The chemical problem at this site is that it asks for two kinds of binder at once. One part of the target's surface is basic and wants acidic partners; beside it lie aromatic rings and a greasy, glycine-rich tail that want close apolar contact. The target is a bacterial MoaD/ThiS family protein, a relative of the small ubiquitin-like sulfur carriers.

Target sequence: MSVIKVSCKYFTTVLGATKKDGEIVEFQPGKTVQEFLDFMSAKYGDGFSRNIYAEGTMRGEKFRTPNIYLNKRRIQWVQDFPKGVQTIVGDGDEFWFGLIVGGGSF

The binder is an 86-residue helical miniprotein.

Starting binder sequence: MSKEEILDELEDEAIEITMVVNAKFKVEDFDIEYEFMKIARAGPKNPEARKYLEELLKKAKEAKSYEEFAEWARRKFKEFKKLINQ

Folding the sequences together gives this model.
Amino acid sequence: MSVIKVSCKYFTTVLGATKKDGEIVEFQPGKTVQEFLDFMSAKYGDGFSRNIYAEGTMRGEKFRTPNIYLNKRRIQWVQDFPKGVQTIVGDGDEFWFGLIVGGGSF
Amino acid sequence: MSKEEILDELEDEAIEITMVVNAKFKVEDFDIEYEFMKIARAGPKNPEARKYLEELLKKAKEAKSYEEFAEWARRKFKEFKKLINQ
């Protein structure tokens, strides 16, 4: 078997881009969370990608930070994800997109 | 109820507290949010965990500011940590 199956759930503004509340997505083994987010952004376009990243500026540089959950855990929790978005996506992983409408306020 | 089912319910409650705090105060405090999750993860072995999460949810709904909530919550985290370390 050369594919993994990844569960996705879509909330709030992300629902507008996907037109569905969830799906199972086939993906390649050995890829990172960042590569999966890029794949999904290509699949659903700018409406999706605008709503799953928060954009900020630090020391004059723009950056993006994913506002997502993986298996009920925030990707930003280094205790759970020491490699952050470089974490390898596994078969049966579940992503939640748009659960928290974050960005900017803090 | 199995330990997995208990954990799943408590993790959902910890996430609900995070959602309430974010919606009400417009704050994403990753450290405090992780503390809710630590209480949830202690739940299969510590029946008091559910009570603590319910109190946190109630306080999130009642507090007038994030600072009021966070100060109160941090005292509860210390209290719970002492409880489960005995």

On the target, K72, R73 and R74 supply the positive charge, Y69, W77 and W96 the rings, and L99, I100 and V101 the greasy stretch, followed by G102 and G103. The starting binder meets them with helix 1, helix 2 and the loop between. Its D8 and D12 pair with K72, E28 and E33 with R74, and R41 with D80, while I15, M19 and Y34 supply apolar and aromatic contact. Every structure and every outcome below is computed by structure prediction; none has been tested at the bench.

## F30I/F77Y

The first mutant carries two changes. In the starting design, binder F30, on helix 2, packs against target R74 and Q76, and its backbone hydrogen-bonds to W77. Binder F77, on helix 4, has no steady contact with the target.

Here is the call for F30I/F77Y: binding is predicted to be up. The double mutant becomes the current lead. Neither new side chain settles on the target; instead, binder E33 gains a hydrogen bond to Y69 and packing on W77, while E28 gives up its salt bridge with R74 for contact with G102. The contacts do not clearly explain the gain, and the two changes cannot be separated.

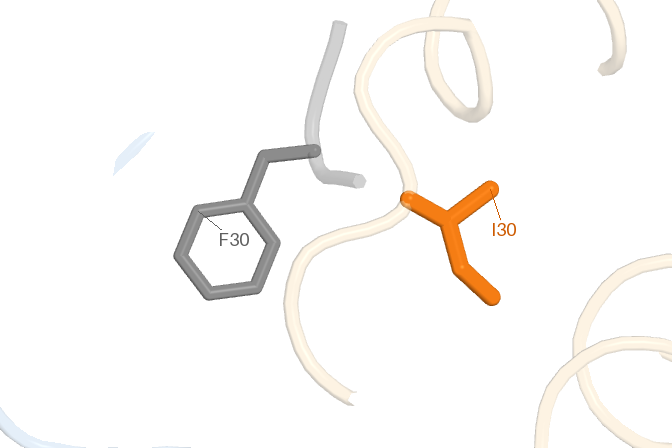
F30I/F77Y, with the old side chains in gray and the new ones in orange; no target residue, which would be blue, is close enough to be drawn. Dashes in these pictures mark polar contacts in a single prediction; the text goes by what most predictions agree on, which may be fewer bonds.

## E33R/Y34W

This mutant changes two neighbors on helix 2. In the current lead, E33 forms a salt bridge with target R74, packs on R74 and W77, and hydrogen-bonds to Y69. Y34 lies against W77 and Q79 and hydrogen-bonds to Q79.

After E33R/Y34W, the binder is predicted to hold on to the target far more loosely than the current lead does, so the lead stays. The model finds no placement it trusts, so no new contacts can be read. Arginine at 33 would set positive charge against R74, a likely source of trouble, but the pair leaves the tryptophan's share unknown.

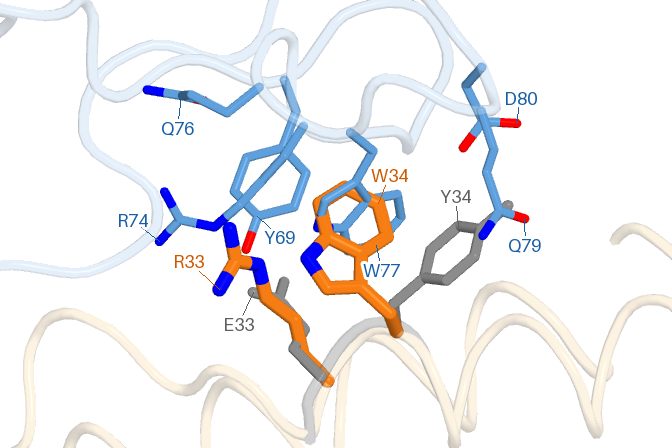
E33R/Y34W laid onto the earlier pose, near target residues Y69, R74, Q76, W77, Q79 and D80.

## Y34R

Here Y34 changes alone. Its ring packs on target W77 and Q79, and it hydrogen-bonds to Q79.

According to the prediction, the Y34R variant binds the target worse than the current lead, which is kept. Arginine still reaches W77 and Q79, keeps the hydrogen bond, and adds a salt bridge with D80. Nearby, however, E33 loses its contacts with Y69 and W77. A plausible reading is that the added charge pairing does not repay the loss of an aromatic ring beside W77.

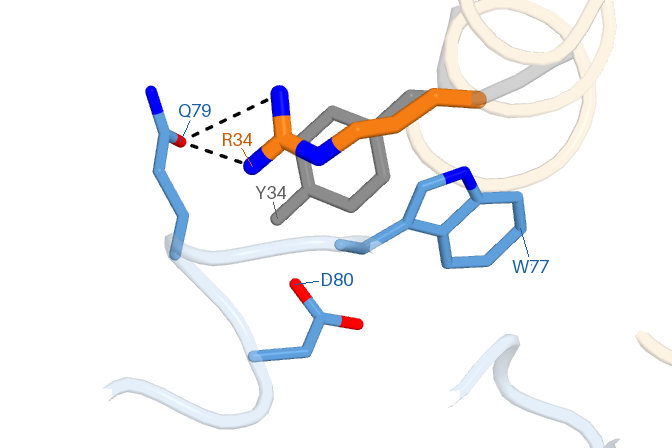
Y34R beside target residues W77, Q79 and D80.

## E11P

E11 sits within helix 1, where it forms a salt bridge with target R73. The change replaces it with proline.

Here is the call for E11P: binding is predicted to be far down. The current lead is unchanged, and the mutant has no reliable pose from which to list contacts. Proline removes the negative charge and also tends to disrupt a helix, so the likely damage extends beyond one lost salt bridge.

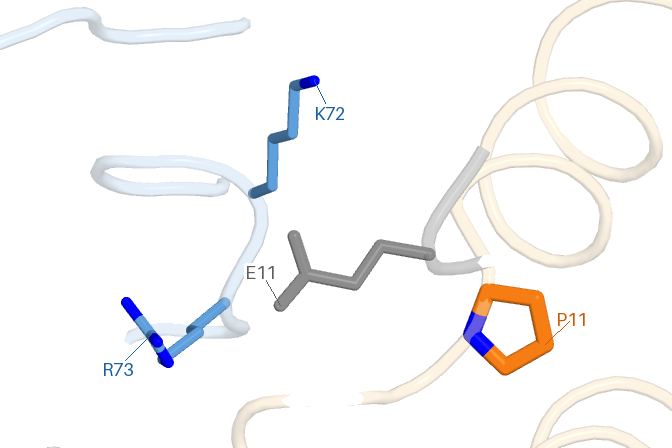
E11P near target residues K72 and R73.

## A23L

A23 lies toward the end of helix 1 and makes no steady contact with the target. This mutant gives it a larger apolar side chain.

After A23L, the binder is predicted to hold on to the target about as tightly as the current lead does, and the change is not carried forward. L23 finds no steady contact either. Around it, E28 regains its salt bridge with R74 but leaves G102, and E33 loses its hydrogen bond to Y69. The level result fits a side chain that adds bulk without adding contact.

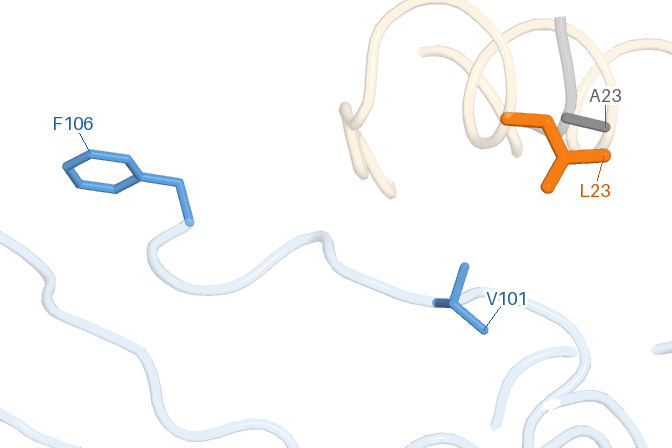
A23L, with target residues V101 and F106 nearby.

## N22E

N22, one position earlier on helix 1, packs on target I100, and its side chain hydrogen-bonds to the backbone of V101. Glutamate is longer and brings a negative charge.

According to the prediction, the N22E variant binds the target far worse than the current lead, so N22 remains. The model cannot place this mutant with confidence. One possible reason is that a charged side chain is poorly suited to a spot beside the greasy I100.

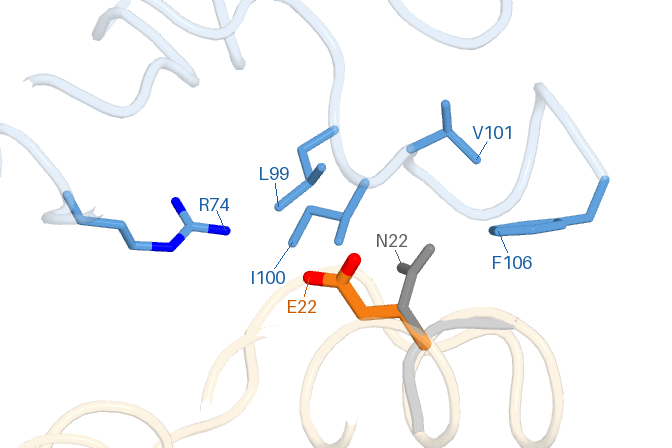
N22E laid onto the earlier pose, near target residues R74, L99, I100, V101 and F106.

## E11I/I15A

Two positions on helix 1 change together. E11 holds its salt bridge with target R73, and I15 packs on Y69 and W96.

Here is the call for E11I/I15A: binding is predicted to be far down. The current lead stands, and the new side chains have no dependable contacts to report. The pair removes a charge that suits R73 and trims apolar bulk beside two aromatic rings. Either loss could matter, and this mutant cannot apportion the blame.

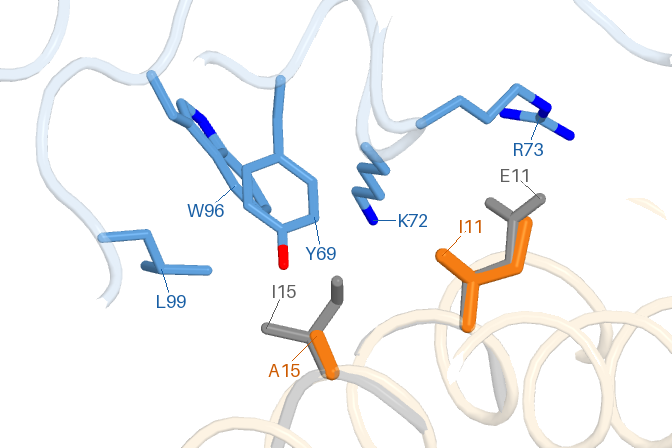
E11I/I15A laid onto the earlier pose, near target residues Y69, K72, R73, W96 and L99.

## E33K

E33 now changes alone. It still pairs with target R74, packs on R74 and W77, and hydrogen-bonds to Y69. Lysine reverses its charge.

After E33K, the binder is predicted to hold on to the target far more loosely than the current lead does, and the glutamate is retained. Again no trustworthy pose emerges. The simplest inference is charge: lysine would face R74 with repulsion where glutamate offers attraction.

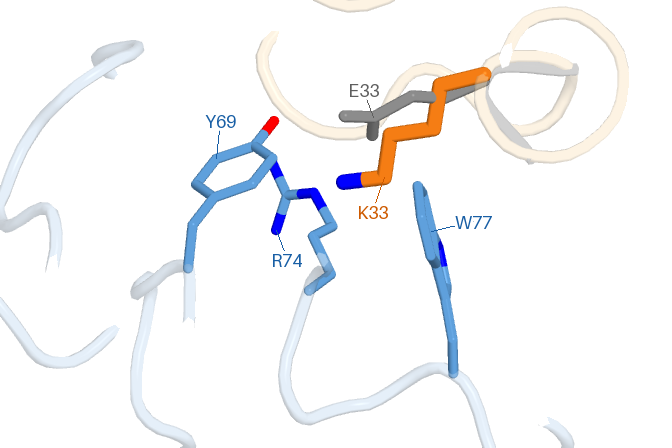
E33K laid onto the earlier pose, near target residues Y69, R74 and W77.

## E28Q

E28 sits in the loop between helices 1 and 2, and in the current lead it packs only on target G102. Glutamine keeps its length but removes the charge.

According to the prediction, the E28Q variant binds the target better than the current lead, and it takes over that role. Q28 hydrogen-bonds to N67, R74 and the backbone of G102, and packs on I100. I30 now packs on R74, and its backbone hydrogen-bonds to W77, although E33 loses its contacts with Y69 and W77. The neutral amide probably suits this mixed polar surface better than a full charge.

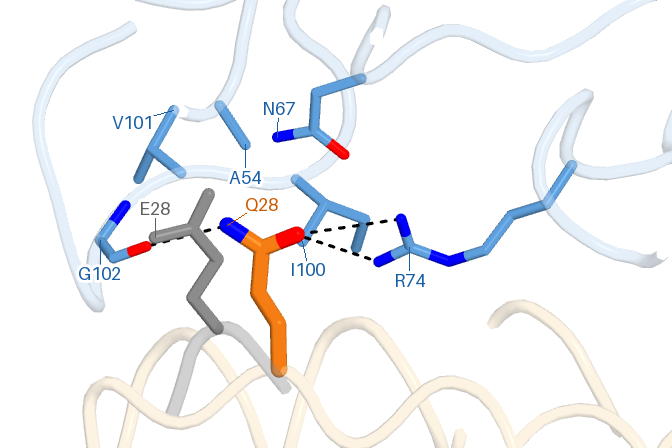
E28Q among target residues A54, N67, R74, I100, V101 and G102.

## Q28P

The same loop position changes again, from the new glutamine to proline. Q28 brings its hydrogen bonds to target N67, R74 and the G102 backbone, plus packing on I100.

Here is the call for Q28P: binding is predicted to be far down. The current lead keeps Q28. Proline touches only G103. Its short, rigid side chain cannot replace the amide's hydrogen bonds, which likely accounts for at least part of the drop.

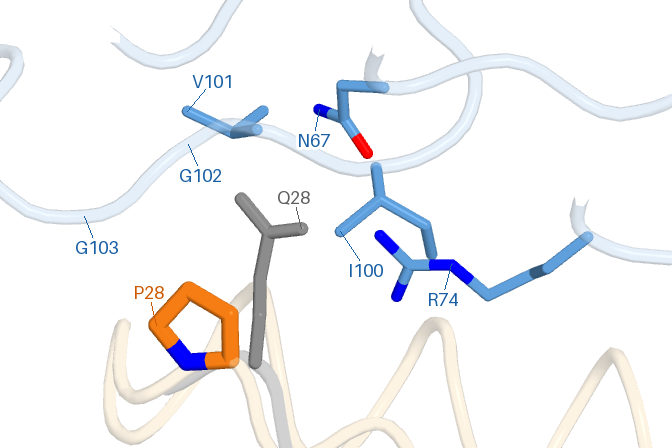
Q28P near target residues N67, R74, I100, V101, G102 and G103.

## Y34R, with Q28 in place

This change was tried earlier, but the binder around it now carries Q28. Y34 packs on target W77, Q79 and D80, and hydrogen-bonds to D80.

After Y34R, the binder is predicted to hold on to the target far more loosely than the current lead does, so Y34 stays. The binder shifts on the surface, and R34 keeps only its packing on W77. This time there is no salt bridge with D80. As before, losing the aromatic ring is the likely cost.

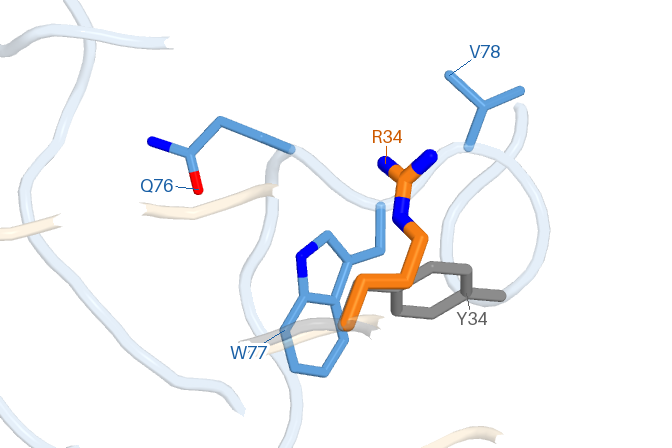
Y34R in the Q28 background, near target residues Q76, W77 and V78.

## Q28M

Position 28 changes once more. Q28 has the same hydrogen bonds to target N67, R74 and the G102 backbone, and the same packing on I100. Methionine is similar in length but apolar.

According to the prediction, the Q28M variant binds the target better than the current lead and replaces it. The pose shifts, and M28 packs on A54, G56, N67 and R74, while its backbone bonds to that of T57. I30 also gains a backbone-to-backbone bond with T57 and packs on M58. A long, flexible apolar chain seems to suit this surface, enough to offset the lost side-chain hydrogen bonds.

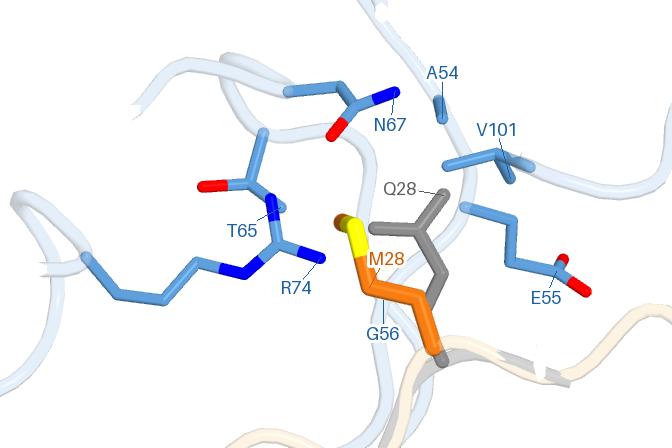
Q28M among target residues A54, E55, G56, T65, N67, R74 and V101.

## I30L

I30, on helix 2, now packs on target T57, M58 and Q76. Its backbone bonds to the T57 backbone and to W77. Leucine is an apolar side chain of the same size but different branching.

Here is the call for I30L: binding is predicted to be flat. The current lead keeps isoleucine. L30 preserves both backbone interactions and the packing on M58 and Q76, exchanging T57 for F63 and R74. Similar size and polarity plausibly explain the even result.

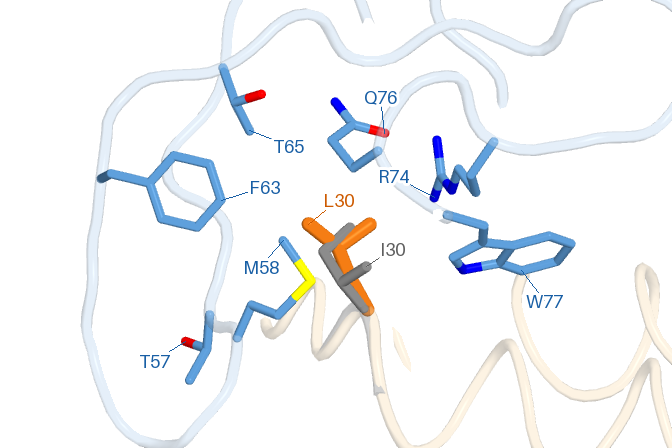
I30L among target residues T57, M58, F63, T65, R74, Q76 and W77.

## N22V

N22 returns, this time with a change to valine. In the current lead it packs on target I100 but no longer hydrogen-bonds to the V101 backbone.

After N22V, the binder is predicted to hold on to the target far more loosely than the current lead does, and the asparagine stays. The model offers no secure pose. Valine lacks the polar amide, which may matter here, but a single listed contact with I100 does not explain so large a drop.

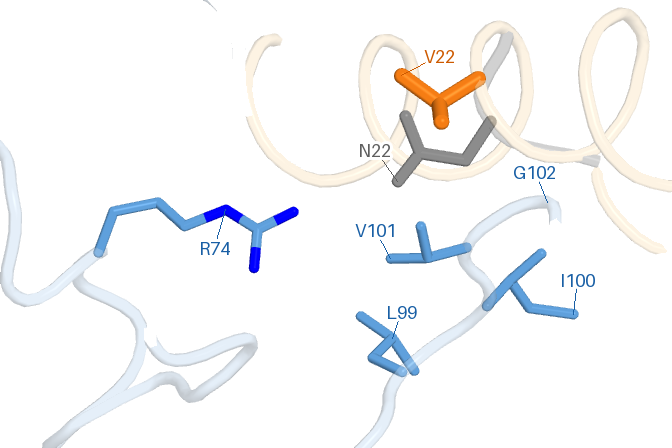
N22V laid onto the earlier pose, near target residues R74, L99, I100, V101 and G102.

## K26E

K26 lies in the loop and only grazes target G102 and G103. Glutamate reverses its charge.

According to the prediction, the K26E variant binds the target far worse than the current lead, which remains in place. E26 makes equally marginal contact with V101 and G102. Elsewhere, M28 loses its packing on G56 and its backbone bond with T57, while E33 regains a hydrogen bond to Y69. The weaker hold at M28 may contribute, but the contacts do not show why this charge reversal costs so much.

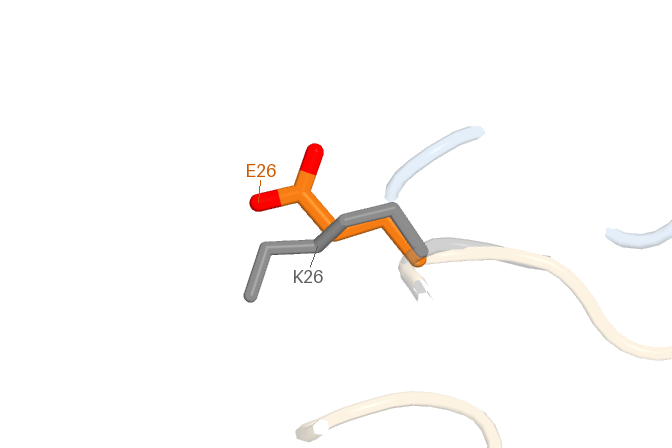
K26E in the loop; no target residue is close enough to be drawn.

## N22I

This mutant places isoleucine at N22, which still packs on target I100. The new side chain is apolar, like valine, but larger.

Here is the call for N22I: binding is predicted to be far down. The current lead is retained, and once more there is no firm pose to interpret. Isoleucine also lacks the amide's polarity, a possible common factor with valine, though the listed contacts leave the scale of the loss unexplained.

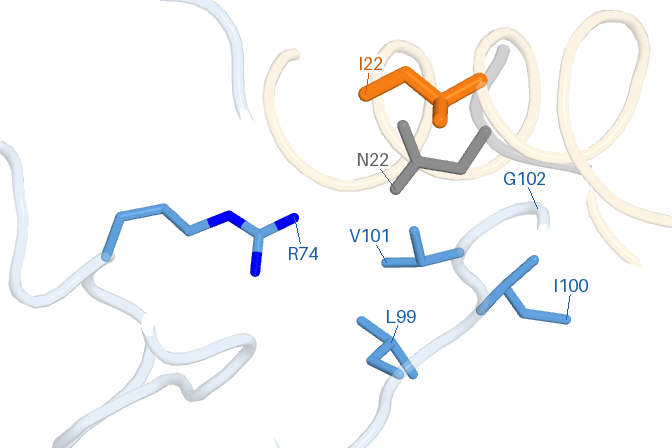
N22I laid onto the earlier pose, near target residues R74, L99, I100, V101 and G102.

## M28L

M28 packs on target A54, G56, N67 and R74, and shares a backbone-to-backbone bond with T57. Leucine is also apolar, but shorter and branched.

After M28L, the binder is predicted to hold on to the target more loosely than the current lead does, so methionine stays. L28 keeps G56, N67 and the backbone bond, but loses A54 and R74. Its shorter reach is the likely reason.

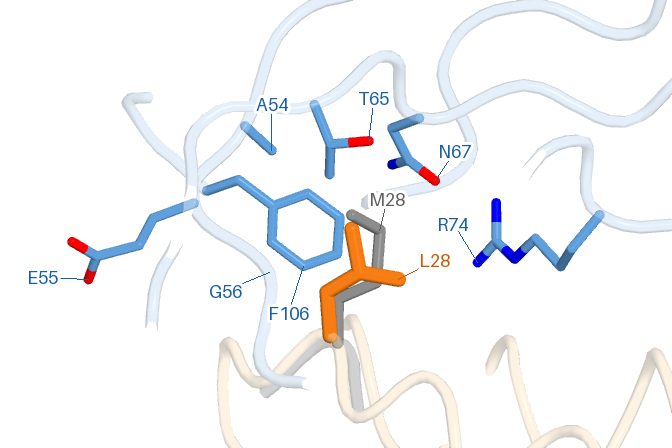
M28L among target residues A54, E55, G56, T65, N67, R74 and F106.

## I15Q

I15, on helix 1, packs on target Y69, K72 and W96. Glutamine substitutes a polar side chain for the greasy one.

According to the prediction, the I15Q variant binds the target far worse than the current lead, which keeps I15. Q15 packs on Y69 and hydrogen-bonds to it, but loses K72 and W96, and the neighboring D12 loses its salt bridge with K72. One hydrogen bond probably does not repay the lost apolar contact.

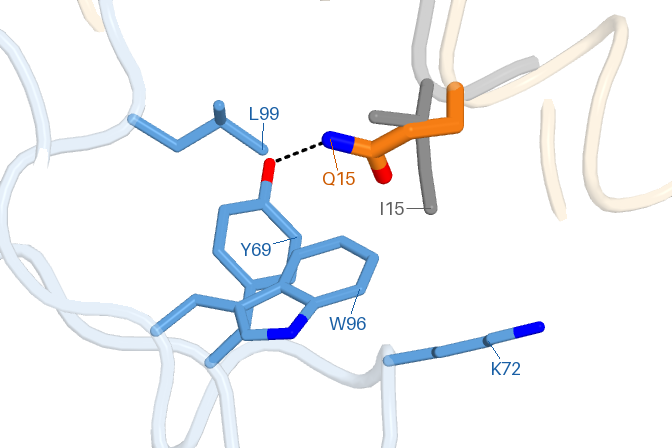
I15Q near target residues Y69, K72, W96 and L99.

## The resulting design

The best design overall is the starting binder with F30I, F77Y and E28M, the last reached through glutamine. It is predicted to bind far better than the start, with a confident modelled interface.

Final binder sequence: MSKEEILDELEDEAIEITMVVNAKFKVMDIDIEYEFMKIARAGPKNPEARKYLEELLKKAKEAKSYEEFAEWARRKYKEFKKLINQ

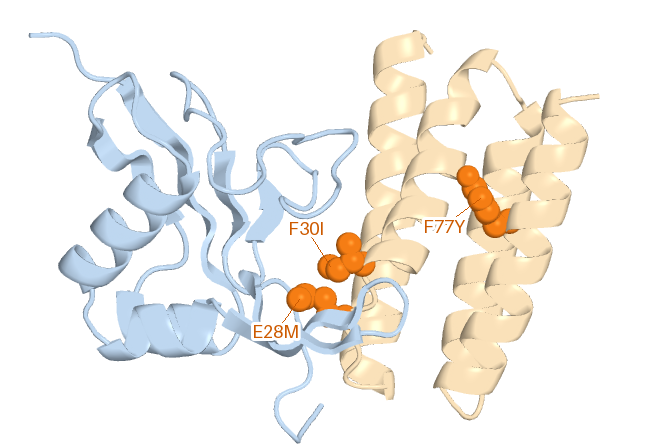
The whole final complex, with the target in pale blue, the binder in pale orange, and the side chains that differ from the start as orange spheres.

## What this target wants from a binder

The predictions favor a binder that divides its work between charge and apolar contact. Toward the basic patch they favor acid: E33 opposite R74, where lysine alone fares far worse, and probably E11 near R73, although proline's effect on the helix and the paired change with I15 blur that lesson. D12 against K72 looks useful in the model but is never changed directly.

Beside the rings, they favor an apolar side chain at position 15, facing Y69 and W96, and tyrosine at 34, against W77. Arginine at 34 loses in both backgrounds, even when it gains a salt bridge; tryptophan there remains unresolved because it came with E33R. Position 30 accepts isoleucine or leucine equally well, but the initial gain from F30I is shared with F77Y.

The loop position, 28, favors a long, flexible, uncharged side chain: glutamine improves on glutamate, and methionine on glutamine, while leucine falls short of methionine and proline does badly. Asparagine is best left at 22, since glutamate, valine and isoleucine all fare far worse, and lysine at 26, for reasons the contacts do not settle. What to avoid, then, is positive charge facing R74, polar substitution at 15, and proline at the tested helix and loop positions.